The target is the EKC/KEOPS complex subunit CGI121 from Candida glabrata: MNFKIPQFPDFEISITAFENVTNSESIRSKVATLPYAFLDARMIYSQEQLYAALYRVLVEQNYNKLRTKTIHSEIMLCLSPTSNIGDAFKKFGIKEDSSTVICLHIKDRSDEPELPSLSSIVEGQEISLSKEFINQHRDIGMVGHVYKINGEMIENSTEDQVSSMIVNMIQLRGL

The starting design is a 76-residue minibinder: MSEIEKLLKKFVKSMEDILKFHSKRDSPSLKKFKKLIKKAKKMLKIPGGYSDKEEVKVFDKGYEALRDFFRELFEQ

A model of the two together, with the target as the first chain:
């Protein structure tokens, strides 16, 4: 899936999902040198969660306020309910045991270096990102733990309400 | 100031910045934002004048509209 936002004309975002990934430890060991963000799909509750984090990354980039080394690593910080960079990478980034992965690339149209092929990096089955993919692979317990959403609150809320709580935390962090 | 009033202040600030940045966009979600920000500002002028339930409802509806705005923005 590719996204262009008129207010950020220099950037195009692509999102690709993978199932049955067998080389997550290898990817994780080299991710800092790759022009991608690799997320553990267990930590993604909704598409709007991703959109909120991506929007915040583009705002931070636009105002030259990135707190991490790259625009891609910033995605993990923007997903995080806290400001700790290492914690954000640990909680949202690809893990050694990740079998479902979401890969993001933010293309800067003013700087178009050659992009290494995902098929050369990921040993797994490429699939389109969808609401069904997200719902199938999310770990509600892990998400609730990281965002500190009580399990009883999750049970008593709709999916849309939980998604809004997470979007809230992504937007309000640091205010 | 109560915890919910602190959250309403953060909501107003965050949403005003979004409204300014997208001021030229014709968006149903942004129109809903504008109404909710106006209501939140009225509540903040009278500390303790509204129930927690009323304030939470404005906050929650605001973030539902924000969620819908991000869907609009990316999926359009």
């Amino acid at each position: 899936m590719n996204f262009k936002i008129p207010q950020f004309p220099d950037f195009e975002i692509s999102i690709t999902a993978f199932e049955n990934v067998t080389n997550s430890e290898s990817i994780r060991s080299k991710v800092a040198t790759l022009p991608y963000a690799f997320l553990d799909a267990r930590m993604i509750y909704s598409q709007e969660q991703l959109y909120a984090a991506l929007y915040r990354v583009l705002v931070e980039q636009n105002y030259n306020k990135l707190r991490t080394k790259t625009i891609h690593s910033e995605i993990m910080l923007c997903l995080s309910p806290t400001s700790n960079i290492g914690d954000a990478f640990k909680k949202f980034g690809i893990k050694e045991d990740s079998s479902t992965v979401i890969c993001l690339h933010i293309k800067d149209r003013s700087d178009e270096p050659e992009l290494p092929s995902l098929s050369s990096i990921v040993e797994g089955q490429e699939i389109s990102l969808s609401k069904e993919f997200i719902n199938q692979h999310r770990d509600i317990g892990m998400v609730g733990h990281v965002y500190k959403i009580n399990g009883e609150m999750i049970e008593n809320s709709t999916e849309d309400q939980v998604s809004s709580m997470i979007v809230n935390m992504i937007q309000l962090r640091g205010l | 100031m109560s915890e919910i009033e602190k959250l309403l202040k953060k909501f107003v600030k965050s949403m005003e910045d979004i409204l300014k940045f997208h001021s030229k966009r014709d968006s149903p979600s942004l129109k809903k934002f504008k109404k909710l920000i106006k209501k939140a500002k009225k509540m903040l002028k009278i500390p303790g004048g509204y129930s927690d339930k009323e304030e939470v409802k404005v906050f929650d509806k605001g973030y539902e509209a924000l969620r819908d705005f991000f869907r609009e923005l990316f999926e359009q």

The site on CGI121 is mostly helical. Target residues Tyr51, Ala52, Leu54 and Tyr55 form a hydrophobic patch with Phe3, Ile5 and Val167. Around it lie the target's Gln7 and Phe8 in a loop, its acidic Glu48 and Asp160, and its C-terminal stretch bearing Ser164, Asn168, Gln171, Leu172 and Leu175. The binder presents helices 1 and 3 to this surface. All structures and shifts in binding described here are computed predictions rather than experimental observations.

## Step 1: E3K

E3K is disfavored by the calculation, and the starting design remains the current lead. Binder Glu3, early in helix 1, has no steady contact with the target, and the lysine variant cannot be placed reliably, so contacts do not explain the result. One possibility is that a positive charge destabilizes the helix near its N-terminus.

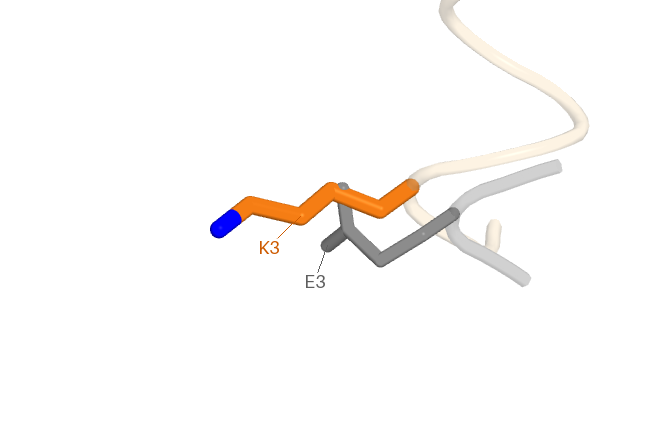
E3K, with the old side chain gray and the new one orange; target residues, blue in the close-ups, are too distant to appear here. Only one of the repeated predictions is pictured each time, with dashes for its possible hydrogen bonds; the discussion ignores those that don't recur across predictions.

## Step 2: F70R, R71Y and F74E

Together, F70R, R71Y and F74E come out far behind in the prediction and are dropped. In the current lead, Phe70 and Phe74 of helix 3 cover the hydrophobic patch, while Arg71 forms a salt bridge with target Glu48. The variant has no dependable binding geometry. Burying charges in place of the rings is probably costly, although no single change can be blamed.

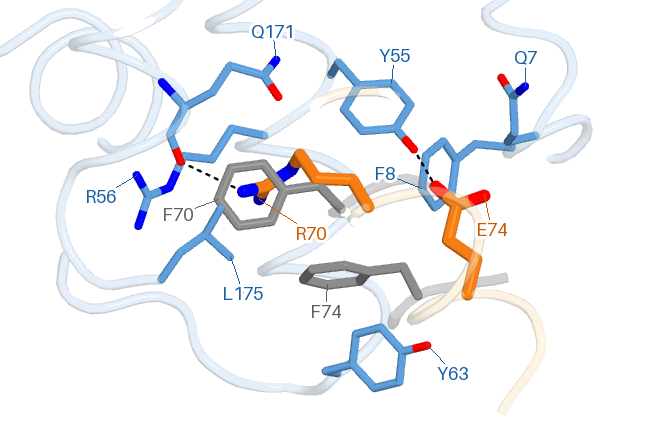
F70R and F74E, with the old binder laid onto the new pose, near target residues including Gln7, Tyr55 and Gln171.

## Step 3: Y63L, F70I and F74E

The combination of Y63L, F70I and F74E underperforms badly in silico and is not kept. Binder Tyr63 originally lies against target Asn168, while binder Phe74 nestles among target Phe3, Ile5, Tyr51, Leu54 and Tyr55. The new contacts are uncertain. Glutamate in such nonpolar surroundings is a natural suspect, but its effect cannot be separated from those of the two aliphatic replacements.

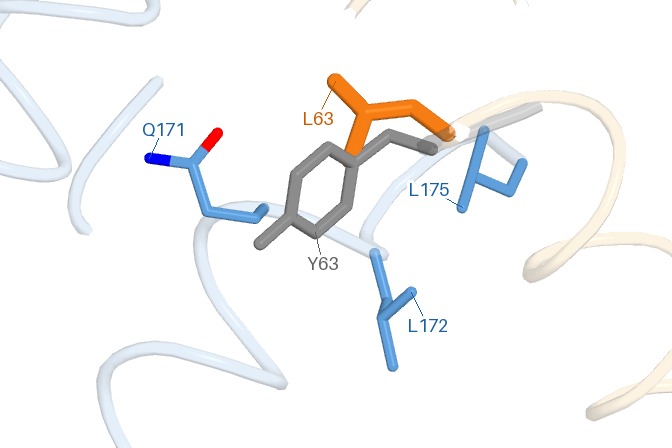
Y63L, with the old binder superposed on the new pose, beside target Gln171, Leu172 and Leu175.

## Step 4: R71K

With R71K alone, the modelled interface deteriorates sharply, and the current lead stands. Binder Arg71 pairs with target Glu48, whereas the lysine variant finds no convincing placement. Since the charge is conserved, this design may depend on the reach of arginine or on the way its flat guanidinium group meets a carboxylate.

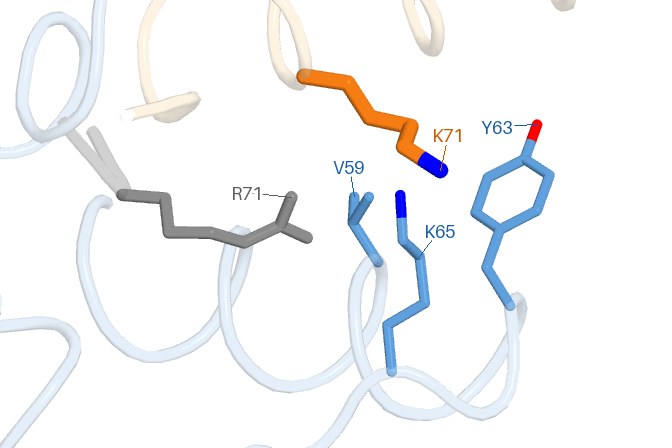
R71K, with the old binder overlaid on the new pose, alongside target Val59, Tyr63 and Lys65.

## Step 5: F74V

F74V is strongly disfavored by the calculation and is set aside. The ring of binder Phe74 spans from the target's Phe3 and Ile5 to its helix carrying Tyr51, Leu54 and Tyr55. With valine, the binder's position becomes uncertain. Hydrophobicity alone seems insufficient here, probably because a short, branched side chain cannot fill the same space.

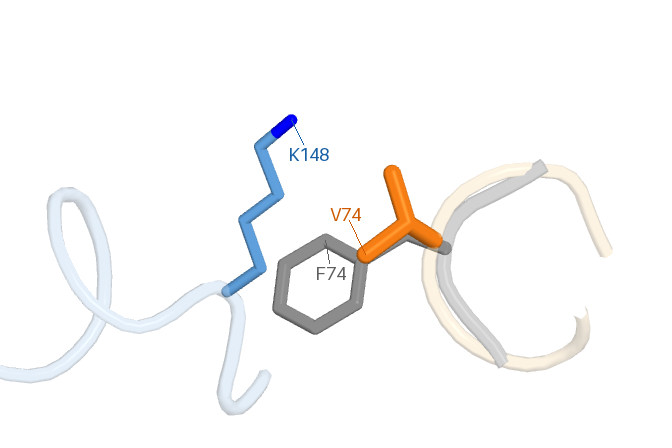
F74V, with the old binder laid onto the new pose and target Lys148 drawn.

## Step 6: S14V, H22F and R71K

S14V, H22F and R71K jointly fall far behind in the prediction, leaving the current lead unchanged. In helix 1, Ser14 grazes target Gln171, Leu172 and Leu175, and His22 hydrogen-bonds to target Gln7 and Tyr55. No trustworthy arrangement emerges for the variant. Phenylalanine cannot reproduce the histidine's hydrogen bonds, but R71K is already damaging alone, so little follows about the other two changes.

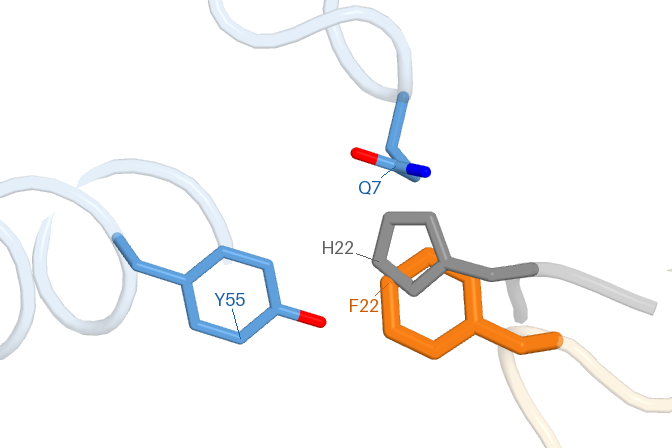
H22F beside target Gln7 and Tyr55.

## Step 7: Y63S

With Y63S, the modelled interface improves greatly, and this variant becomes the current lead. Where the tyrosine of helix 3 rests against target Asn168, serine makes a hydrogen bond to that residue. A bulky ring may fit poorly against this polar part of the target helix, so the gain could reflect relief of crowding as well as the new bond.

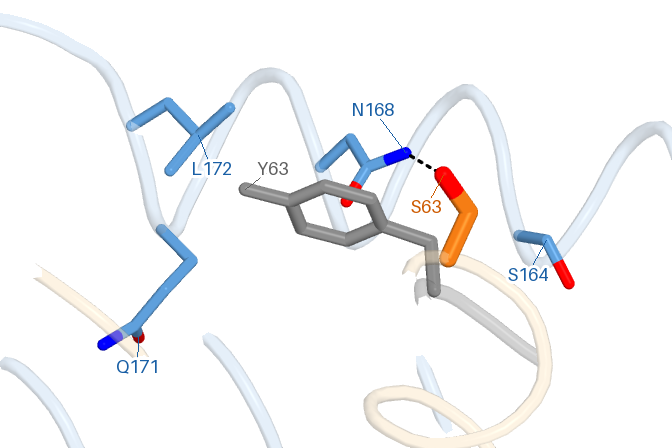
Y63S with target Ser164, Asn168, Gln171 and Leu172.

## Step 8: S14V, S63G and R71K

The set S14V, S63G and R71K outperforms the current lead in silico, and all three changes are carried forward. Binder Val14 trades serine's hydrogen bond to target Gln171 for packing against Gln171 and Leu172. Binder Gly63 gives up the bond to target Asn168, and binder Lys71 only brushes target Glu48 and Tyr51, losing the salt bridges that arginine makes to target Glu48 and Asp160.

Elsewhere, binder Phe59 and Phe70 gain contact with target Asn168 and Gln171, respectively, while binder Leu66 leaves target Val167. Better packing may outweigh the polar losses, though no change can be credited individually. Arg71 is evidently dispensable in this setting, in contrast to step 4.

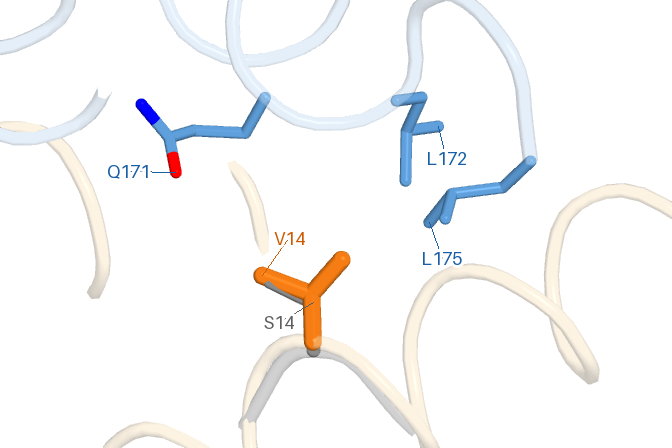
S14V facing target Gln171, Leu172 and Leu175.

## Step 9: R25V

R25V comes out about level in the prediction and is not adopted. Arg25, in a binder loop, has no lasting partner on the target, and valine only skims target Gln7. Binder Arg67 gains contact with target Val167 as binder His22 loses its packing against target Tyr55. Position 25 appears too peripheral to matter much.

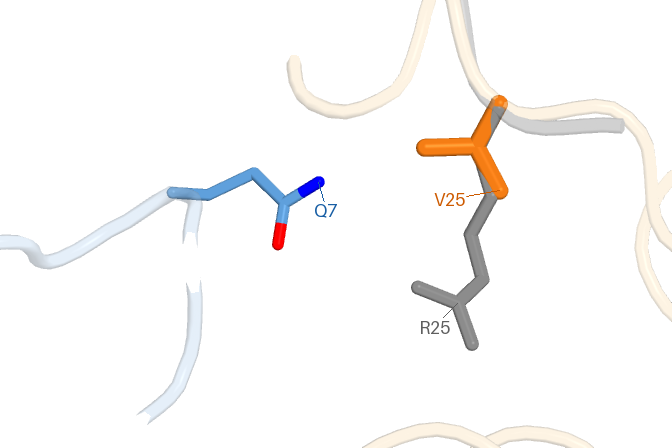
R25V near target Gln7.

## Step 10: I18F

After I18F, the modelled interface deteriorates severely, so isoleucine stays. Both side chains reach from helix 1 to target Tyr55. With the larger one, binder Val14 loses target Gln171, although binder Leu66 and Phe70 pick up target Val167 and Tyr51, respectively. These exchanges do not readily explain so large a loss; the ring may be too bulky for the space beside target Tyr55.

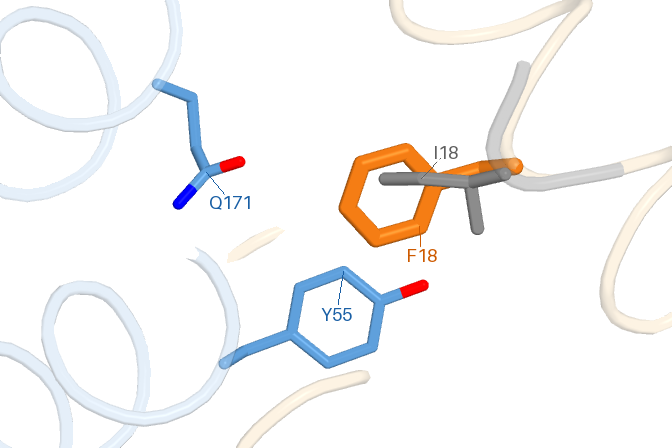
I18F with target Tyr55 and Gln171.

## Step 11: G63Q

G63Q is neither favored nor disfavored by the calculation, and glycine is retained. Glutamine lies against target Asn168, while binder Phe59 loses target Asn168 and Leu172. Among other shifts, binder Phe11 reaches target Leu172 and binder Arg67 forms a salt bridge with target Glu48. Gains and losses seem to cancel, suggesting that position 63 has room for a flexible polar chain.

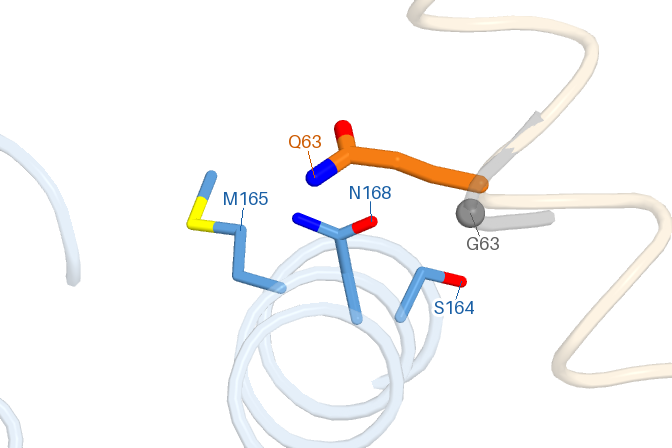
G63Q beside target Ser164, Met165 and Asn168.

## Step 12: F21I

F21I comes out slightly ahead in the prediction and joins the current lead. In helix 1, Phe21 contacts both Gln7 and Phe8 of the target loop, whereas isoleucine keeps only Gln7. The contacts offer no clear reason for the small gain, though a more compact side chain may sit more easily against the loop.

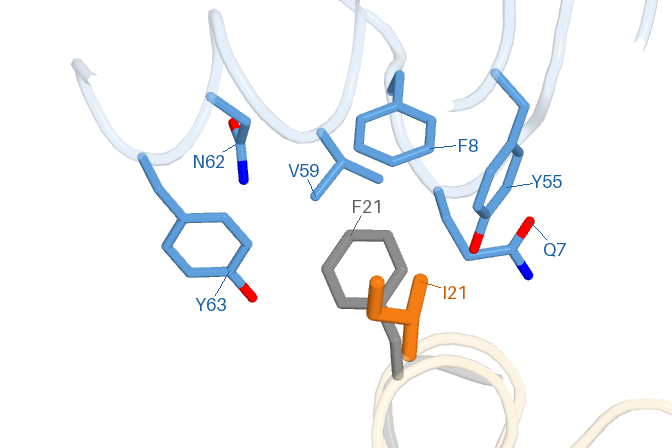
F21I among target residues including Gln7, Phe8, Tyr55 and Val59.

## Step 13: K32E

K32E leaves the modelled interface essentially unchanged and is not carried forward. The position lies in binder helix 2, where neither lysine nor glutamate engages the target consistently. Reversing this charge probably matters little because either side chain can remain in solvent.

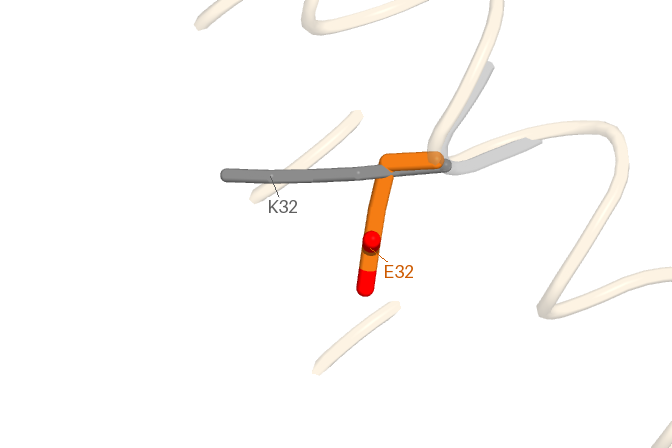
K32E, with no target residue near enough to be drawn.

## Step 14: L73N

L73N underperforms by a wide margin in silico, and leucine is kept. Leu73 of helix 3 nestles against target Ile5 and Tyr55; asparagine abandons both for a hydrogen bond to target Gln7. Binder Ile18 and His22 also lose their packing against target Tyr55. New contacts, including a bond from binder Gln76 to the backbone of target Lys4, apparently cannot make up for disrupting this nonpolar cluster.

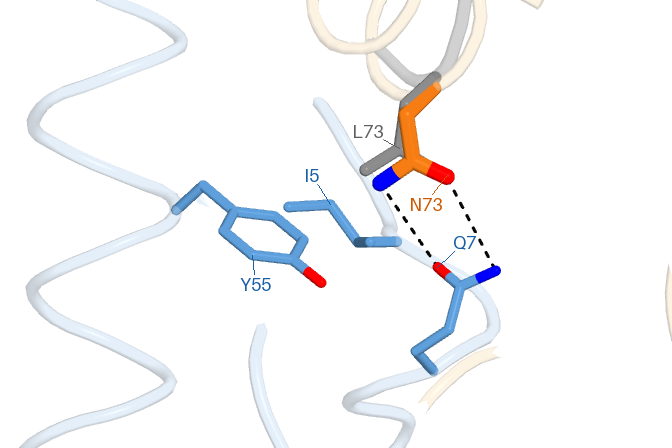
L73N with target Ile5, Gln7 and Tyr55.

## Step 15: F59I

For F59I the calculation shows no real preference, so the current lead holds. Phe59 of helix 3 leans on target Asn168 and Leu172. Binder Ile59 instead hydrogen-bonds to that asparagine through its own backbone, and binder Leu7 takes up contact with target Leu172, which may compensate for the missing ring.

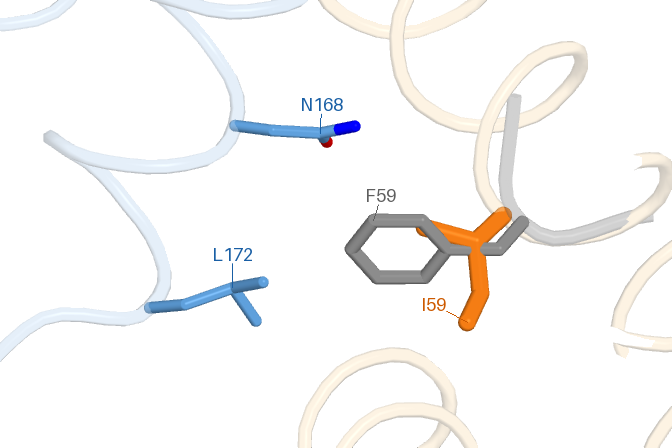
F59I next to target Asn168 and Leu172.

## Step 16: H22Q

H22Q performs on a par with the current lead in silico and is not taken up. Glutamine preserves both of histidine's hydrogen bonds, to target Gln7 and Tyr55, which plausibly explains the tolerance. Packing against target Tyr55 is lost at binder positions 18, 22 and 74, perhaps offset by new salt bridges from binder Arg67 to target Glu48 and Asp160.

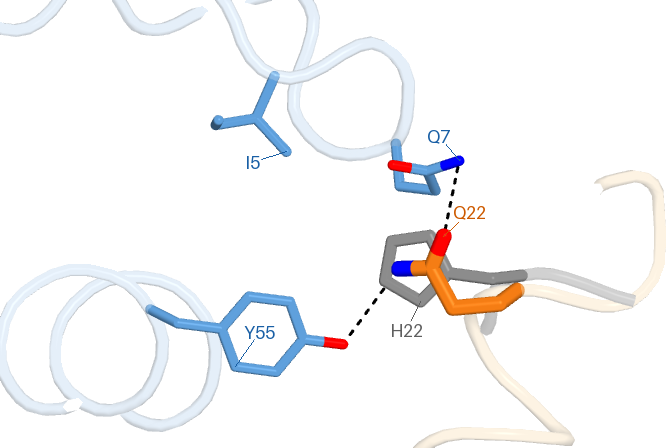
H22Q alongside target Ile5, Gln7 and Tyr55.

## Step 17: F70L

With F70L, the modelled interface holds steady, and phenylalanine remains. Binder Phe70 touches target Ala52, Tyr55, Val167 and Gln171. Leucine keeps the first two and exchanges the others for target Tyr51. A sizeable nonpolar side chain appears sufficient here, even without an aromatic ring.

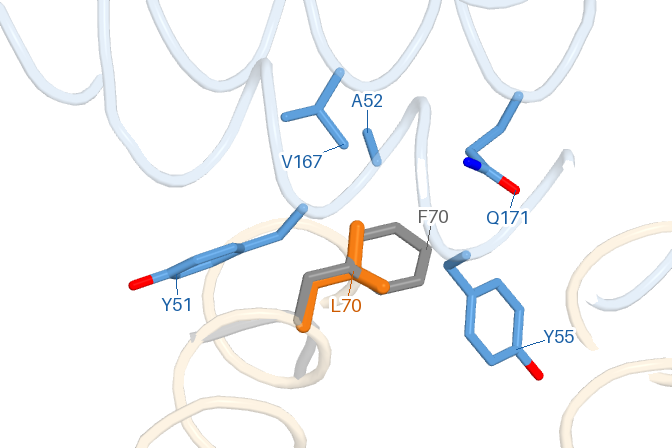
F70L amid target Tyr51, Ala52, Tyr55, Val167 and Gln171.

## Step 18: G63N, R67K and K71W

G63N, R67K and K71W together roughly tie with the current lead in the prediction, and none is retained. Binder Asn63 meets target Ser164 and hydrogen-bonds to target Asn168. Binder Lys67 stays against target Glu48, Asp160 and Ser164 and adds Ser163, but lacks arginine's bond to the Asp160 backbone. Binder Trp71 spreads over target Gln47, Glu48 and Tyr51, where lysine makes only glancing contact. The broader footprint brings no net benefit, which suggests either a tolerant rim or effects that cancel.

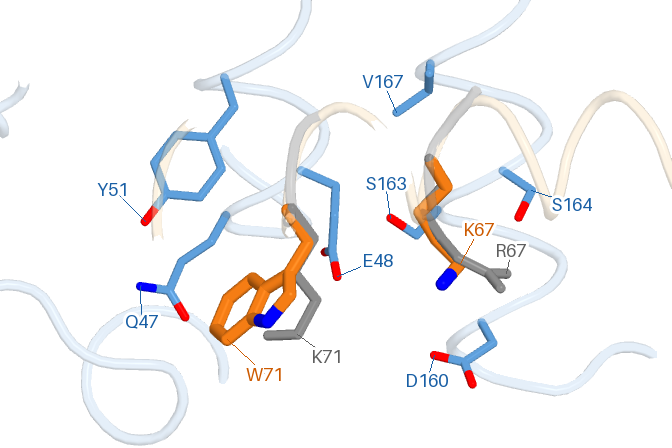
R67K and K71W with target residues including Gln47, Glu48, Tyr51, Asp160 and Ser164.

## Step 19: I18F, H22T and E75I

In combination, I18F, H22T and E75I are heavily disfavored by the calculation and are discarded. Binder Phe18 still contacts target Tyr55. Binder Thr22 keeps the hydrogen bond to that tyrosine but loses the one to target Gln7, and binder Ile75 forfeits glutamate's hydrogen bond and packing with target Tyr51. I18F is very costly alone in step 10 and could account for this result, so the price of the lost polar contacts is unknown.

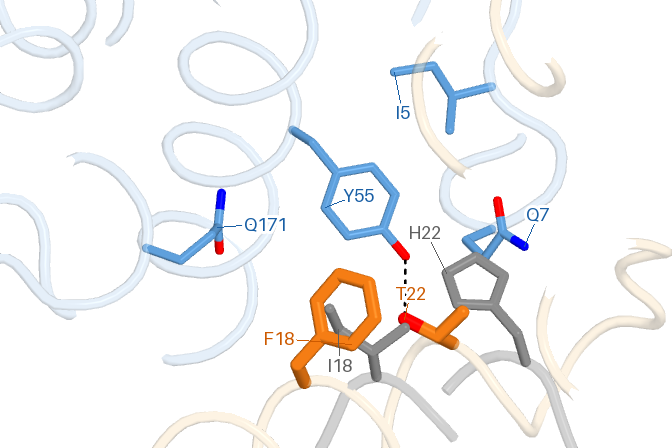
H22T and I18F with target Ile5, Gln7, Tyr55 and Gln171.

## The resulting design

The best design overall is the lead from step 12, which carries S14V, F21I, Y63G and R71K and comes out far ahead of the start in the prediction. Its interface is modelled with confidence.

Its sequence is: MSEIEKLLKKFVKVMEDILKIHSKRDSPSLKKFKKLIKKAKKMLKIPGGYSDKEEVKVFDKGGEALRDFFKELFEQ

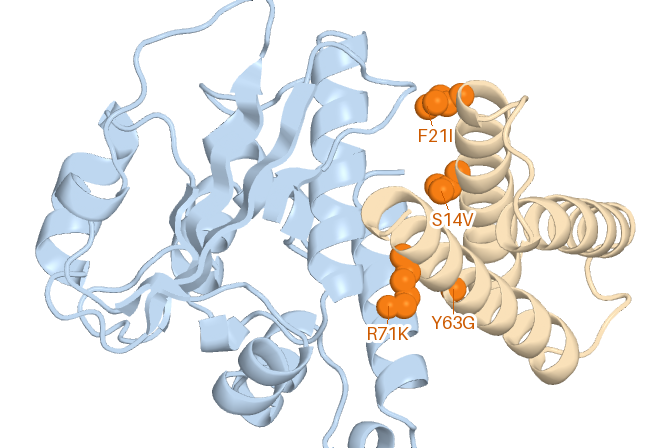
The whole final complex, with the target pale blue, the binder pale orange and the side chains that differ from the start as orange spheres.

## What CGI121 wants from a binder

The predictions favor a closely fitted hydrophobic core around target Tyr55, supplied by binder Ile18, Phe70, Leu73 and Phe74. Each has its own preference: isoleucine over a bulkier ring at 18, phenylalanine or leucine at 70, leucine over a polar amide at 73, and phenylalanine over a short aliphatic chain at 74.

Opposite target Asn168, they favor a small or flexible polar residue at binder position 63. Serine is far ahead of tyrosine, and glycine, glutamine and asparagine all appear in designs that fare well. Binder position 22 suits histidine or glutamine, which hydrogen-bond to target Gln7 and Tyr55, and isoleucine has a slight edge at 21.

At the rim, binder Lys10, Val14, Phe59 and Leu66 line the target's C-terminal stretch, binder Arg67 faces target Glu48 and Asp160, and binder Glu75 bonds to target Tyr51, though their separate contributions are mostly unresolved. Binder position 71 depends on context, with lysine costly in the starting design but accepted once positions 14 and 63 have changed.

The predictions argue against lysine at binder position 3, an aromatic ring at 18 or 63, a small side chain at 74, and trading the core's nonpolar packing for a hydrogen bond.